# Side-chain replacements in a nanobody designed against a Leptospira NTF2 family protein

The target was a nuclear transport factor 2 (NTF2) family protein from Leptospira, or possibly one domain of it. The site combined strands and loops bearing hydrophobic side chains and several charged ones.

Target sequence: MNQNQNLQGNNTQSLEETFKTFIGEIDSRQVESLENRFHDQFLDHVSVSGISEMIVSNKEKYIQSLREGKIGGIPRNIQIKSLDIIENFGIVTANLESNLMQFQTQYSFLWTDGRWKVIHALVAAKKN

Starting nanobody: QVQLVESGGRLVQTGGSLRLSCAASGDLSNIDMMGWFRQAPGKEREFVAAISRETGKPYYADSVAGRFTISRDNAKNTVALQMNSLKPEDTAIYYCAASASFLRLLTIPYWGQGTQVTVSS

Co-folded model of the target and the binder:
Amino acid sequence: MNQNQNLQGNNTQSLEETFKTFIGEIDSRQVESLENRFHDQFLDHVSVSGISEMIVSNKEKYIQSLREGKIGGIPRNIQIKSLDIIENFGIVTANLESNLMQFQTQYSFLWTDGRWKVIHALVAAKKN
Amino acid sequence: QVQLVESGGRLVQTGGSLRLSCAASGDLSNIDMMGWFRQAPGKEREFVAAISRETGKPYYADSVAGRFTISRDNAKNTVALQMNSLKPEDTAIYYCAASASFLRLLTIPYWGQGTQVTVSS
């Protein structure tokens, strides 16, 4: 068994590295790097504590909002709570924290074309 | 540079209605969200309602949902807050706020000067 295949395969080590890189790229608005992180059918749902409506974005809206500086660009600490693999799906549960907000998250990734692509996010946001 | 000017605050009776207006001017090129916060004496400023200028999607605090309605007039760069079924607990200074996105509105918005709403028993 080749040890390098664990870092490039459908496993929890590669999922964790992908997730950390992905969050860091959002938080630094590295939009070109992010184009290949998203599945074309990406969708997120963001609930904010005490507010009745959700924020919903698809891939195009999310990337354009990053490009325009409307979201992202604030460093966040990452505390991964669990990593689970179910066939070609990778599920990451994590708490993210910035100076301004706290986020309880679940991200779903799909292993396709030799990489993890984010396909969904559930986010519960709360102001500090 | 974004300037926000509120108007419409006044004294009303419990159960009454009131409409606030906020006019935005200056460089609005990176402003999508406009809305309202309020601050009662001795309390923290809290979110009330906001609306997207591009899509018209509204957001409401749970405490005002069903009683307050936010609307926009993009031709005049204004947002309005229709407040119905007013309670003494709605007494506060109401501030207009603007930002590039909803989460930015909740954290680091541009602020207006405020307009006083007083709901008497």

All structures and binding changes described here were computed predictions, not experimental observations. Numbering runs sequentially along each chain, without an antibody scheme. Each variant was made from the current lead, initially the starting nanobody.

## CDR3 and its surroundings

The first variant changed arginine 104 to glycine in CDR3. The arginine had rested against target Ile71 and Ile74 and hydrogen-bonded to the Gly72 backbone, close to the target's like-charged Arg29. Predicted binding worsened greatly. Gly104 made no lasting contact, and binder Leu103 left target Ile55 and Met101, although binder Asp32 reached target Lys70. Lost packing probably outweighed any relief from charge repulsion.

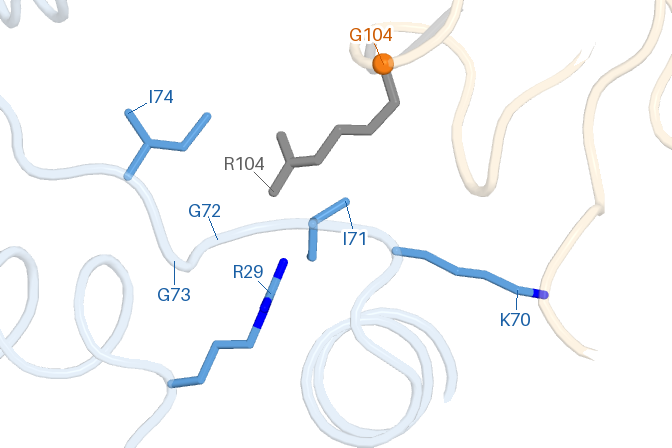
Arginine 104 to glycine, with the old side chain gray, the new residue orange and target residues, including Arg29, Ile71 and Ile74, blue. Here and below, any dashes link polar atoms that lie close in one sampled model; only those that persist from model to model count as bonds in the text.

The next variant combined proline 58 to lysine, alanine 100 to proline, phenylalanine 102 to leucine and arginine 104 to isoleucine. Pro58 had grazed target Glu53, Ala100 had met target Lys70, Phe102 had covered target Val48, Ile51 and Ile55, and Arg104 lay as described. The set was a predicted gain for binding and became the current lead. Positions 58 and 100 kept their contacts, Leu102 retained only Ile55, and Ile104 settled against Lys70. Binder Asp32 formed a salt bridge with that lysine, while binder Ile108 left target Leu100. Closer engagement of Lys70 may have helped, but no replacement could be credited individually.

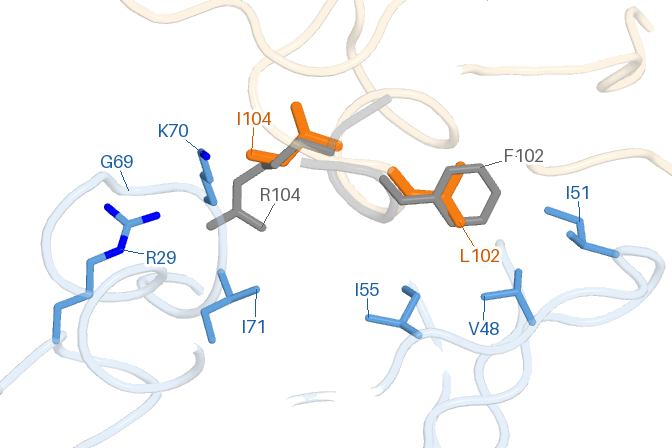
Arginine 104 to isoleucine and phenylalanine 102 to leucine, with target Val48, Ile51, Ile55 and Lys70.

Leucine 102 to aspartate altered a side chain that lay against target Ile55. In the model, this variant looked like a far worse binder than the current lead. It could not be placed reliably, plausibly because a carboxylate is costly to bury against hydrophobic surface.

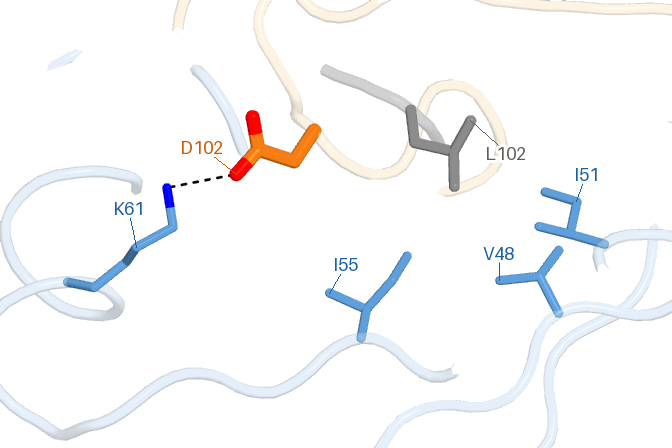
Leucine 102 to aspartate, with target Val48, Ile51 and Ile55.

Threonine 107 to phenylalanine involved a contact with target Leu100 and Met101. Under this replacement, predicted affinity fell sharply. Phe107 kept both partners and reached target Lys127, which also hydrogen-bonded to the backbone of binder Leu106. Binder Leu102 gained target Ile51, but binder Leu103 lost target Ile55. The ring may have displaced the loop, although the contacts alone did not explain the loss.

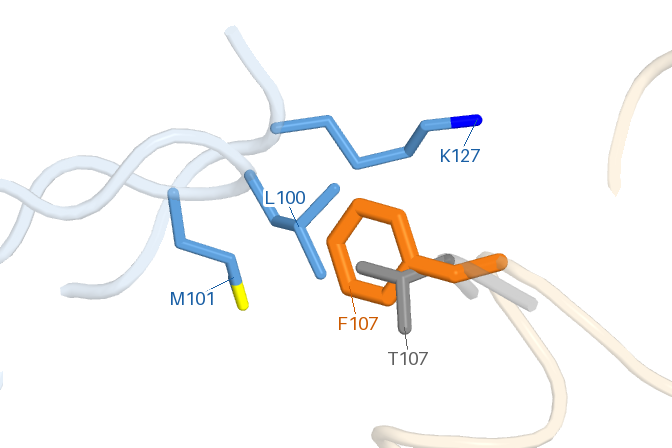
Threonine 107 to phenylalanine, with target Leu100, Met101 and Lys127.

Serine 101 to threonine added a methyl group to a residue that touched target Lys70 and hydrogen-bonded to its backbone. The variant was predicted to bind much more loosely. Both interactions survived and binder Ile108 regained target Leu100, but binder Asp32 lost its salt bridge and binder Leu103 left target Met101. A branched side chain perhaps fitted poorly here and shifted its neighbours.

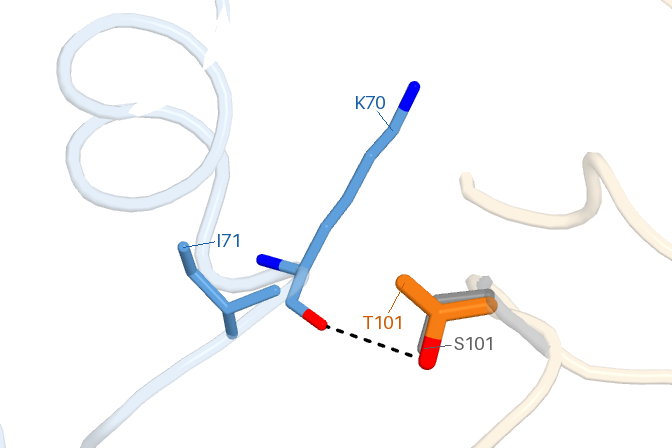
Serine 101 to threonine, with target Lys70 and Ile71.

Serine 101 to proline, leucine 103 to isoleucine, leucine 106 to lysine and threonine 107 to histidine came together. On the target, the old residues had contacted Lys70, Ile55 and Met101, Ile51, and Leu100 and Met101, respectively. The computed consequence was much poorer binding. No dependable arrangement emerged; a constrained backbone and a charge beside Ile51 were both possible causes.

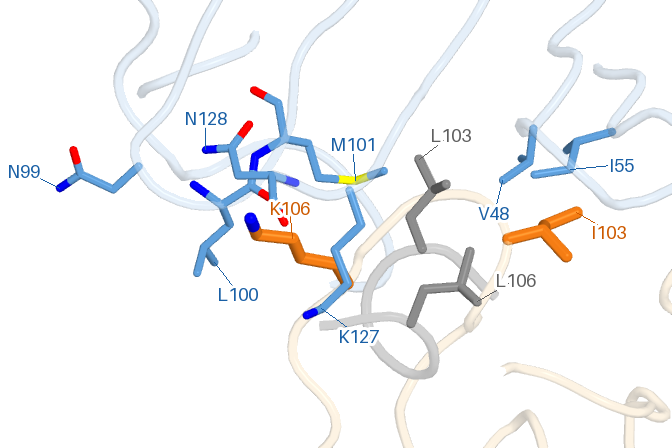
Leucine 103 to isoleucine and leucine 106 to lysine, laid onto the earlier design's pose, with target Val48, Ile55 and Met101.

Serine 101 to glycine removed the side chain at the same contact with target Lys70. This replacement was a modelled gain for binding and was carried forward in the current lead. Gly101 only brushed Lys70, without the hydrogen bond, so contacts did not account for the gain. Together with the threonine result, this suggested that small size or backbone freedom mattered more than that bond.

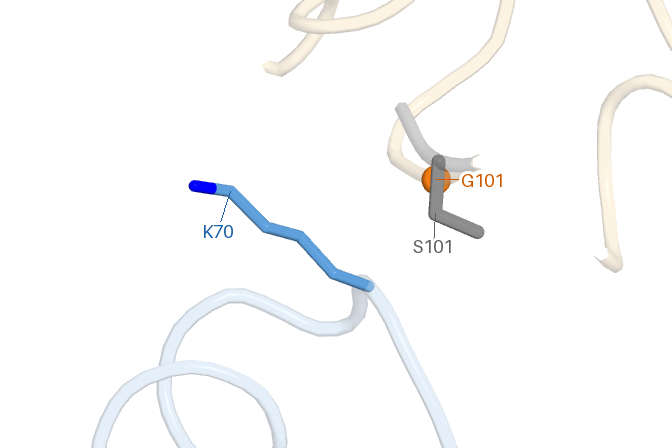
Serine 101 to glycine, with target Lys70.

## The target's hydrophobic surface and its charged edge

Asparagine 30 to threonine, tyrosine 59 to isoleucine, proline 100 to valine and leucine 106 to phenylalanine were tested jointly. Asn30 had grazed target Glu68, and Pro100 target Gly69 and Lys70. Tyr59 and Leu106 had shared target Ile51, with the tyrosine also meeting target Glu53. The variant was predicted to be a far poorer binder than the current lead. Its placement was uncertain, so disturbed packing around Ile51 remained a conjecture.

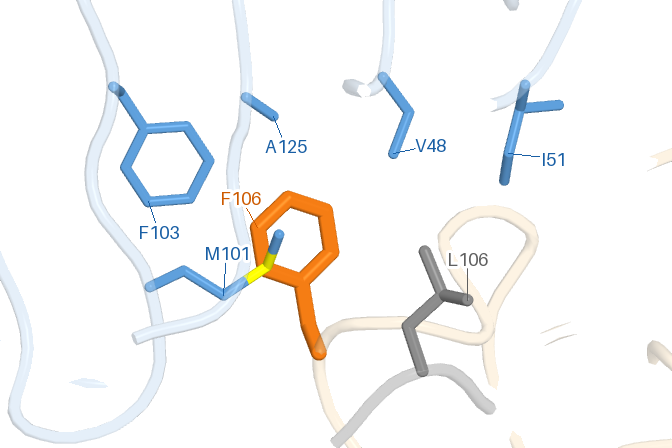
Leucine 106 to phenylalanine, laid onto the earlier design's pose, with target Val48, Ile51 and Met101.

Leucine 103 to glutamine changed a residue resting on target Met101. Computed affinity moved downward. Gln103 still met the methionine, but its polar amide was presumably a poorer partner for that nonpolar side chain.

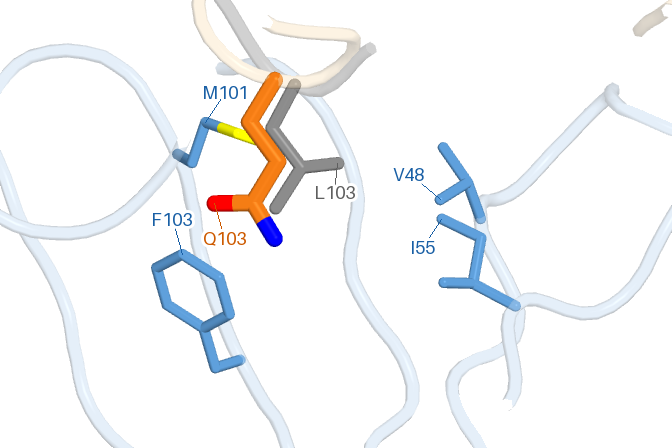
Leucine 103 to glutamine, with target Ile55, Met101 and Phe103.

Glutamate 54 to valine accompanied proline 100 to aspartate, leucine 102 to tryptophan and isoleucine 104 to glutamate. Glu54 had formed a salt bridge with target Lys70, which Ile104 contacted and Pro100 skimmed, while Leu102 lay on target Ile55. Much looser binding was predicted. The complex had no reliable geometry. Added bulk at 102 or lost nonpolar packing at 104 could have contributed.

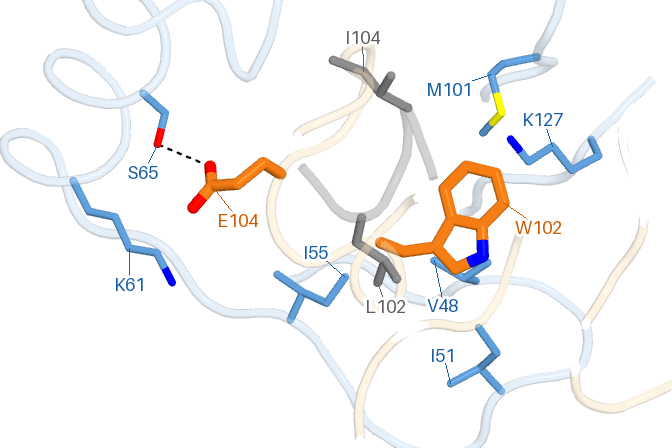
Leucine 102 to tryptophan and isoleucine 104 to glutamate, with target Ile51, Ile55 and Met101.

## The CDR1 and CDR2 rim

Asparagine 30 to glycine removed a CDR1 side chain that lightly touched target Glu68. Predicted binding held, and the current lead was retained. Gly30 had no persistent partner, suggesting that the original contact contributed little.

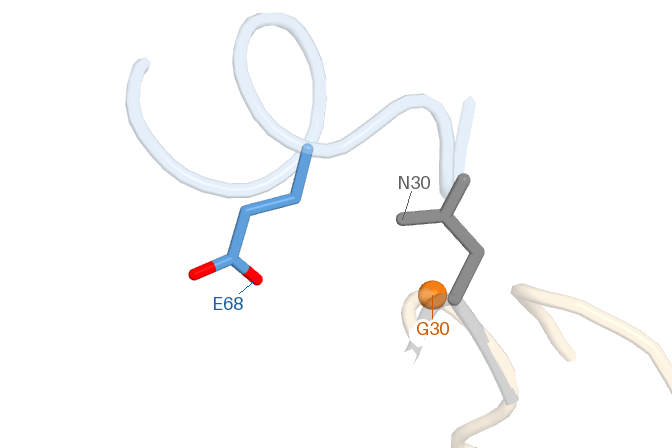
Asparagine 30 to glycine, with target Glu68.

Threonine 55 to aspartate placed a charge at a CDR2 position with no stable target contact. The replacement was binding-neutral in the model and was not adopted. Asp55 just reached target Lys61, probably too loosely for the opposite charges to matter.

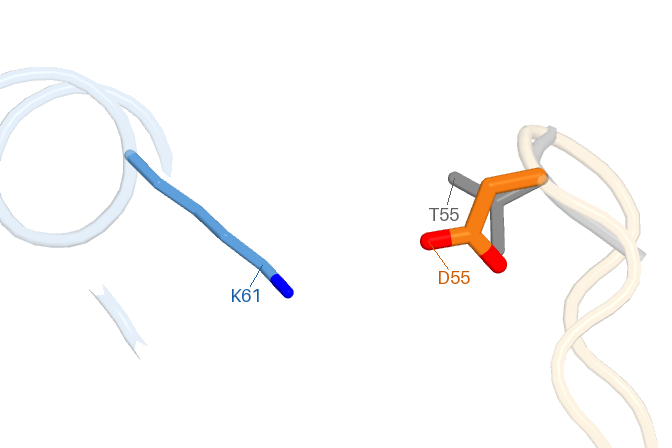
Threonine 55 to aspartate, with target Lys61.

## The combined CDR2 and CDR3 face

Tyrosine 59 to histidine, proline 100 to glutamate, leucine 102 to phenylalanine and threonine 107 to leucine formed one variant. Their respective target partners had been Ile51 and Glu53, Gly69 and Lys70 (lightly), Ile55, and Leu100 and Met101. By prediction, it looked like a much weaker binder than the current lead. It lacked a trustworthy pose, leaving the cause unresolved, particularly as the starting design had accommodated Phe102.

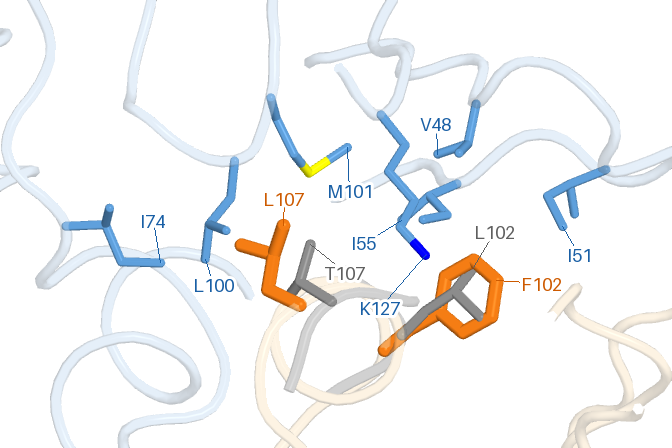
Threonine 107 to leucine and leucine 102 to phenylalanine, with target Ile55, Leu100 and Met101.

Lysine 58 to serine was joined by leucine 102 to isoleucine, leucine 103 to tyrosine and isoleucine 104 to arginine. Lys58 had brushed target Glu53, and the others had lain against target Ile55, Met101 and Lys70, respectively. Under these replacements, expected affinity declined. Ser58 still brushed Glu53, Ile102 moved to target Ile51, Tyr103 spread over target Met101, Phe103 and Ala125, and Arg104 scarcely reached target Ile74. Binder Tyr60 gained a backbone hydrogen bond, but binder Lys57 and Asp62 lost bonds to the backbones of target Met54 and Gly50. The altered CDR3 packing may have come at the expense of the neighbouring interface.

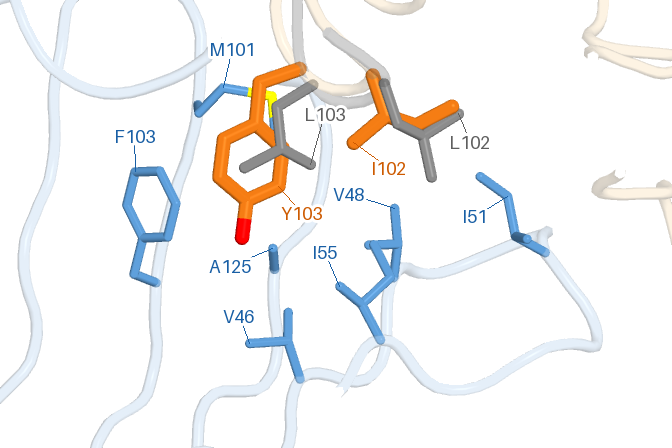
Leucine 103 to tyrosine and leucine 102 to isoleucine, with target Ile51, Met101, Phe103 and Ala125.

Asparagine 30 to glycine recurred with glutamate 54 to serine, lysine 57 to threonine and serine 99 to alanine. Asn30 and Glu54 had been near target Glu68, Glu54 had paired with target Lys70, Lys57 had bonded to the target Met54 backbone, and Ser99 had no regular partner. The variant was predicted to bind much like the current lead, which was kept. Of the new residues, only Ser54 touched the target, faintly at Lys70, while binder Tyr59 gained target Ile55. The lost polar interactions were perhaps minor, or offset by that packing and reduced repulsion from Glu68.

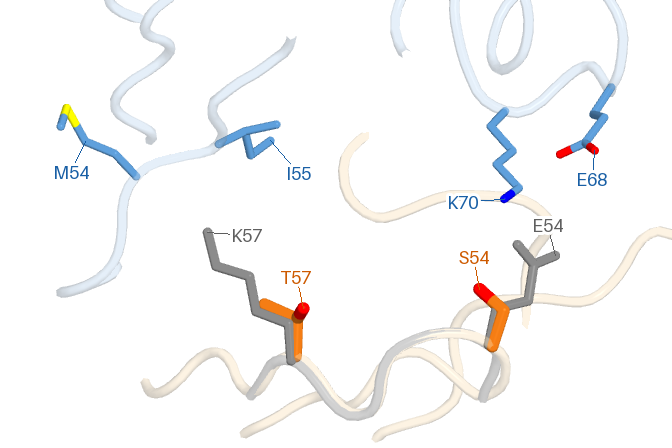
Glutamate 54 to serine and lysine 57 to threonine, with target Met54, Glu68 and Lys70.

Lysine 58 to valine, tyrosine 59 to arginine, leucine 103 to glutamate and leucine 106 to glutamine were introduced together. Between them, the old residues had touched target Ile51, Glu53 and Met101. Modelled binding deteriorated severely. No credible placement was found, possibly because charged and polar groups replaced side chains that had covered hydrophobic surface.

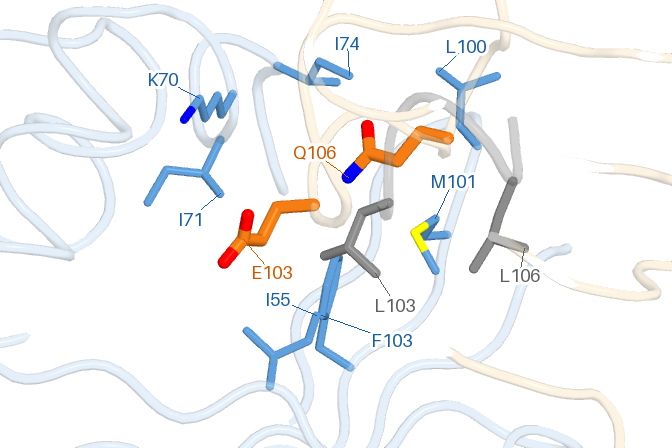
Leucine 106 to glutamine and leucine 103 to glutamate, laid onto the earlier design's pose, with target Ile55, Leu100 and Met101.

Another variant combined lysine 57 to leucine, glycine 101 to threonine, threonine 107 to tyrosine and isoleucine 108 to tyrosine. Lys57 had bonded to target Met54, Gly101 had skimmed target Lys70, and the other two had shared target Leu100, with Thr107 also on target Met101. The combination was a large predicted loss for binding. Its pose was undetermined, but the result agreed with the earlier penalties for threonine at 101 and an aromatic ring at 107.

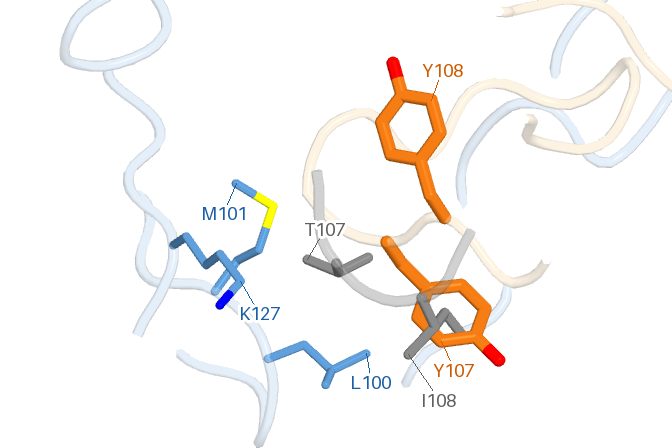
Threonine 107 to tyrosine and isoleucine 108 to tyrosine, laid onto the earlier design's pose, with target Leu100, Met101 and Lys127.

## The interface as a whole

The best design carried Lys58, Pro100, Gly101, Leu102 and Ile104. It was predicted to bind far better than the starting nanobody, with a confidently modelled interface.

Final sequence: QVQLVESGGRLVQTGGSLRLSCAASGDLSNIDMMGWFRQAPGKEREFVAAISRETGKKYYADSVAGRFTISRDNAKNTVALQMNSLKPEDTAIYYCAASPGLLILLTIPYWGQGTQVTVSS

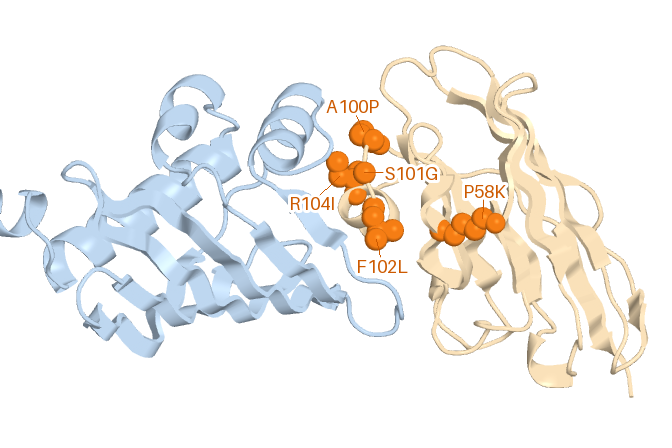
The final complex, with the target pale blue, the binder pale orange and side chains differing from the start as orange spheres.

The predictions favored moderately sized aliphatic side chains in CDR3: Leu102 on target Ile55, Leu103 on target Met101, Ile104 on target Lys70 and Leu106 on target Ile51. They preferred glycine at 101 and retained Thr107 and Ile108 against target Leu100, although positions 106 and 108 were varied only in combinations. Binder Phe47 and Tyr59 also covered target Ile51, binder Tyr60 and Asp62 bonded to the adjacent target backbone, and binder Asp32 paired with target Lys70; none was tested alone. Binder positions 30, 54, 55, 57 and 99 tolerated some change.

The predictions argued against aspartate at 102, polar side chains at 103, removal of the side chain at 104, branching at 101 and aromatic bulk at 107. Overall, they favored a compact hydrophobic fit over simply adding contacts.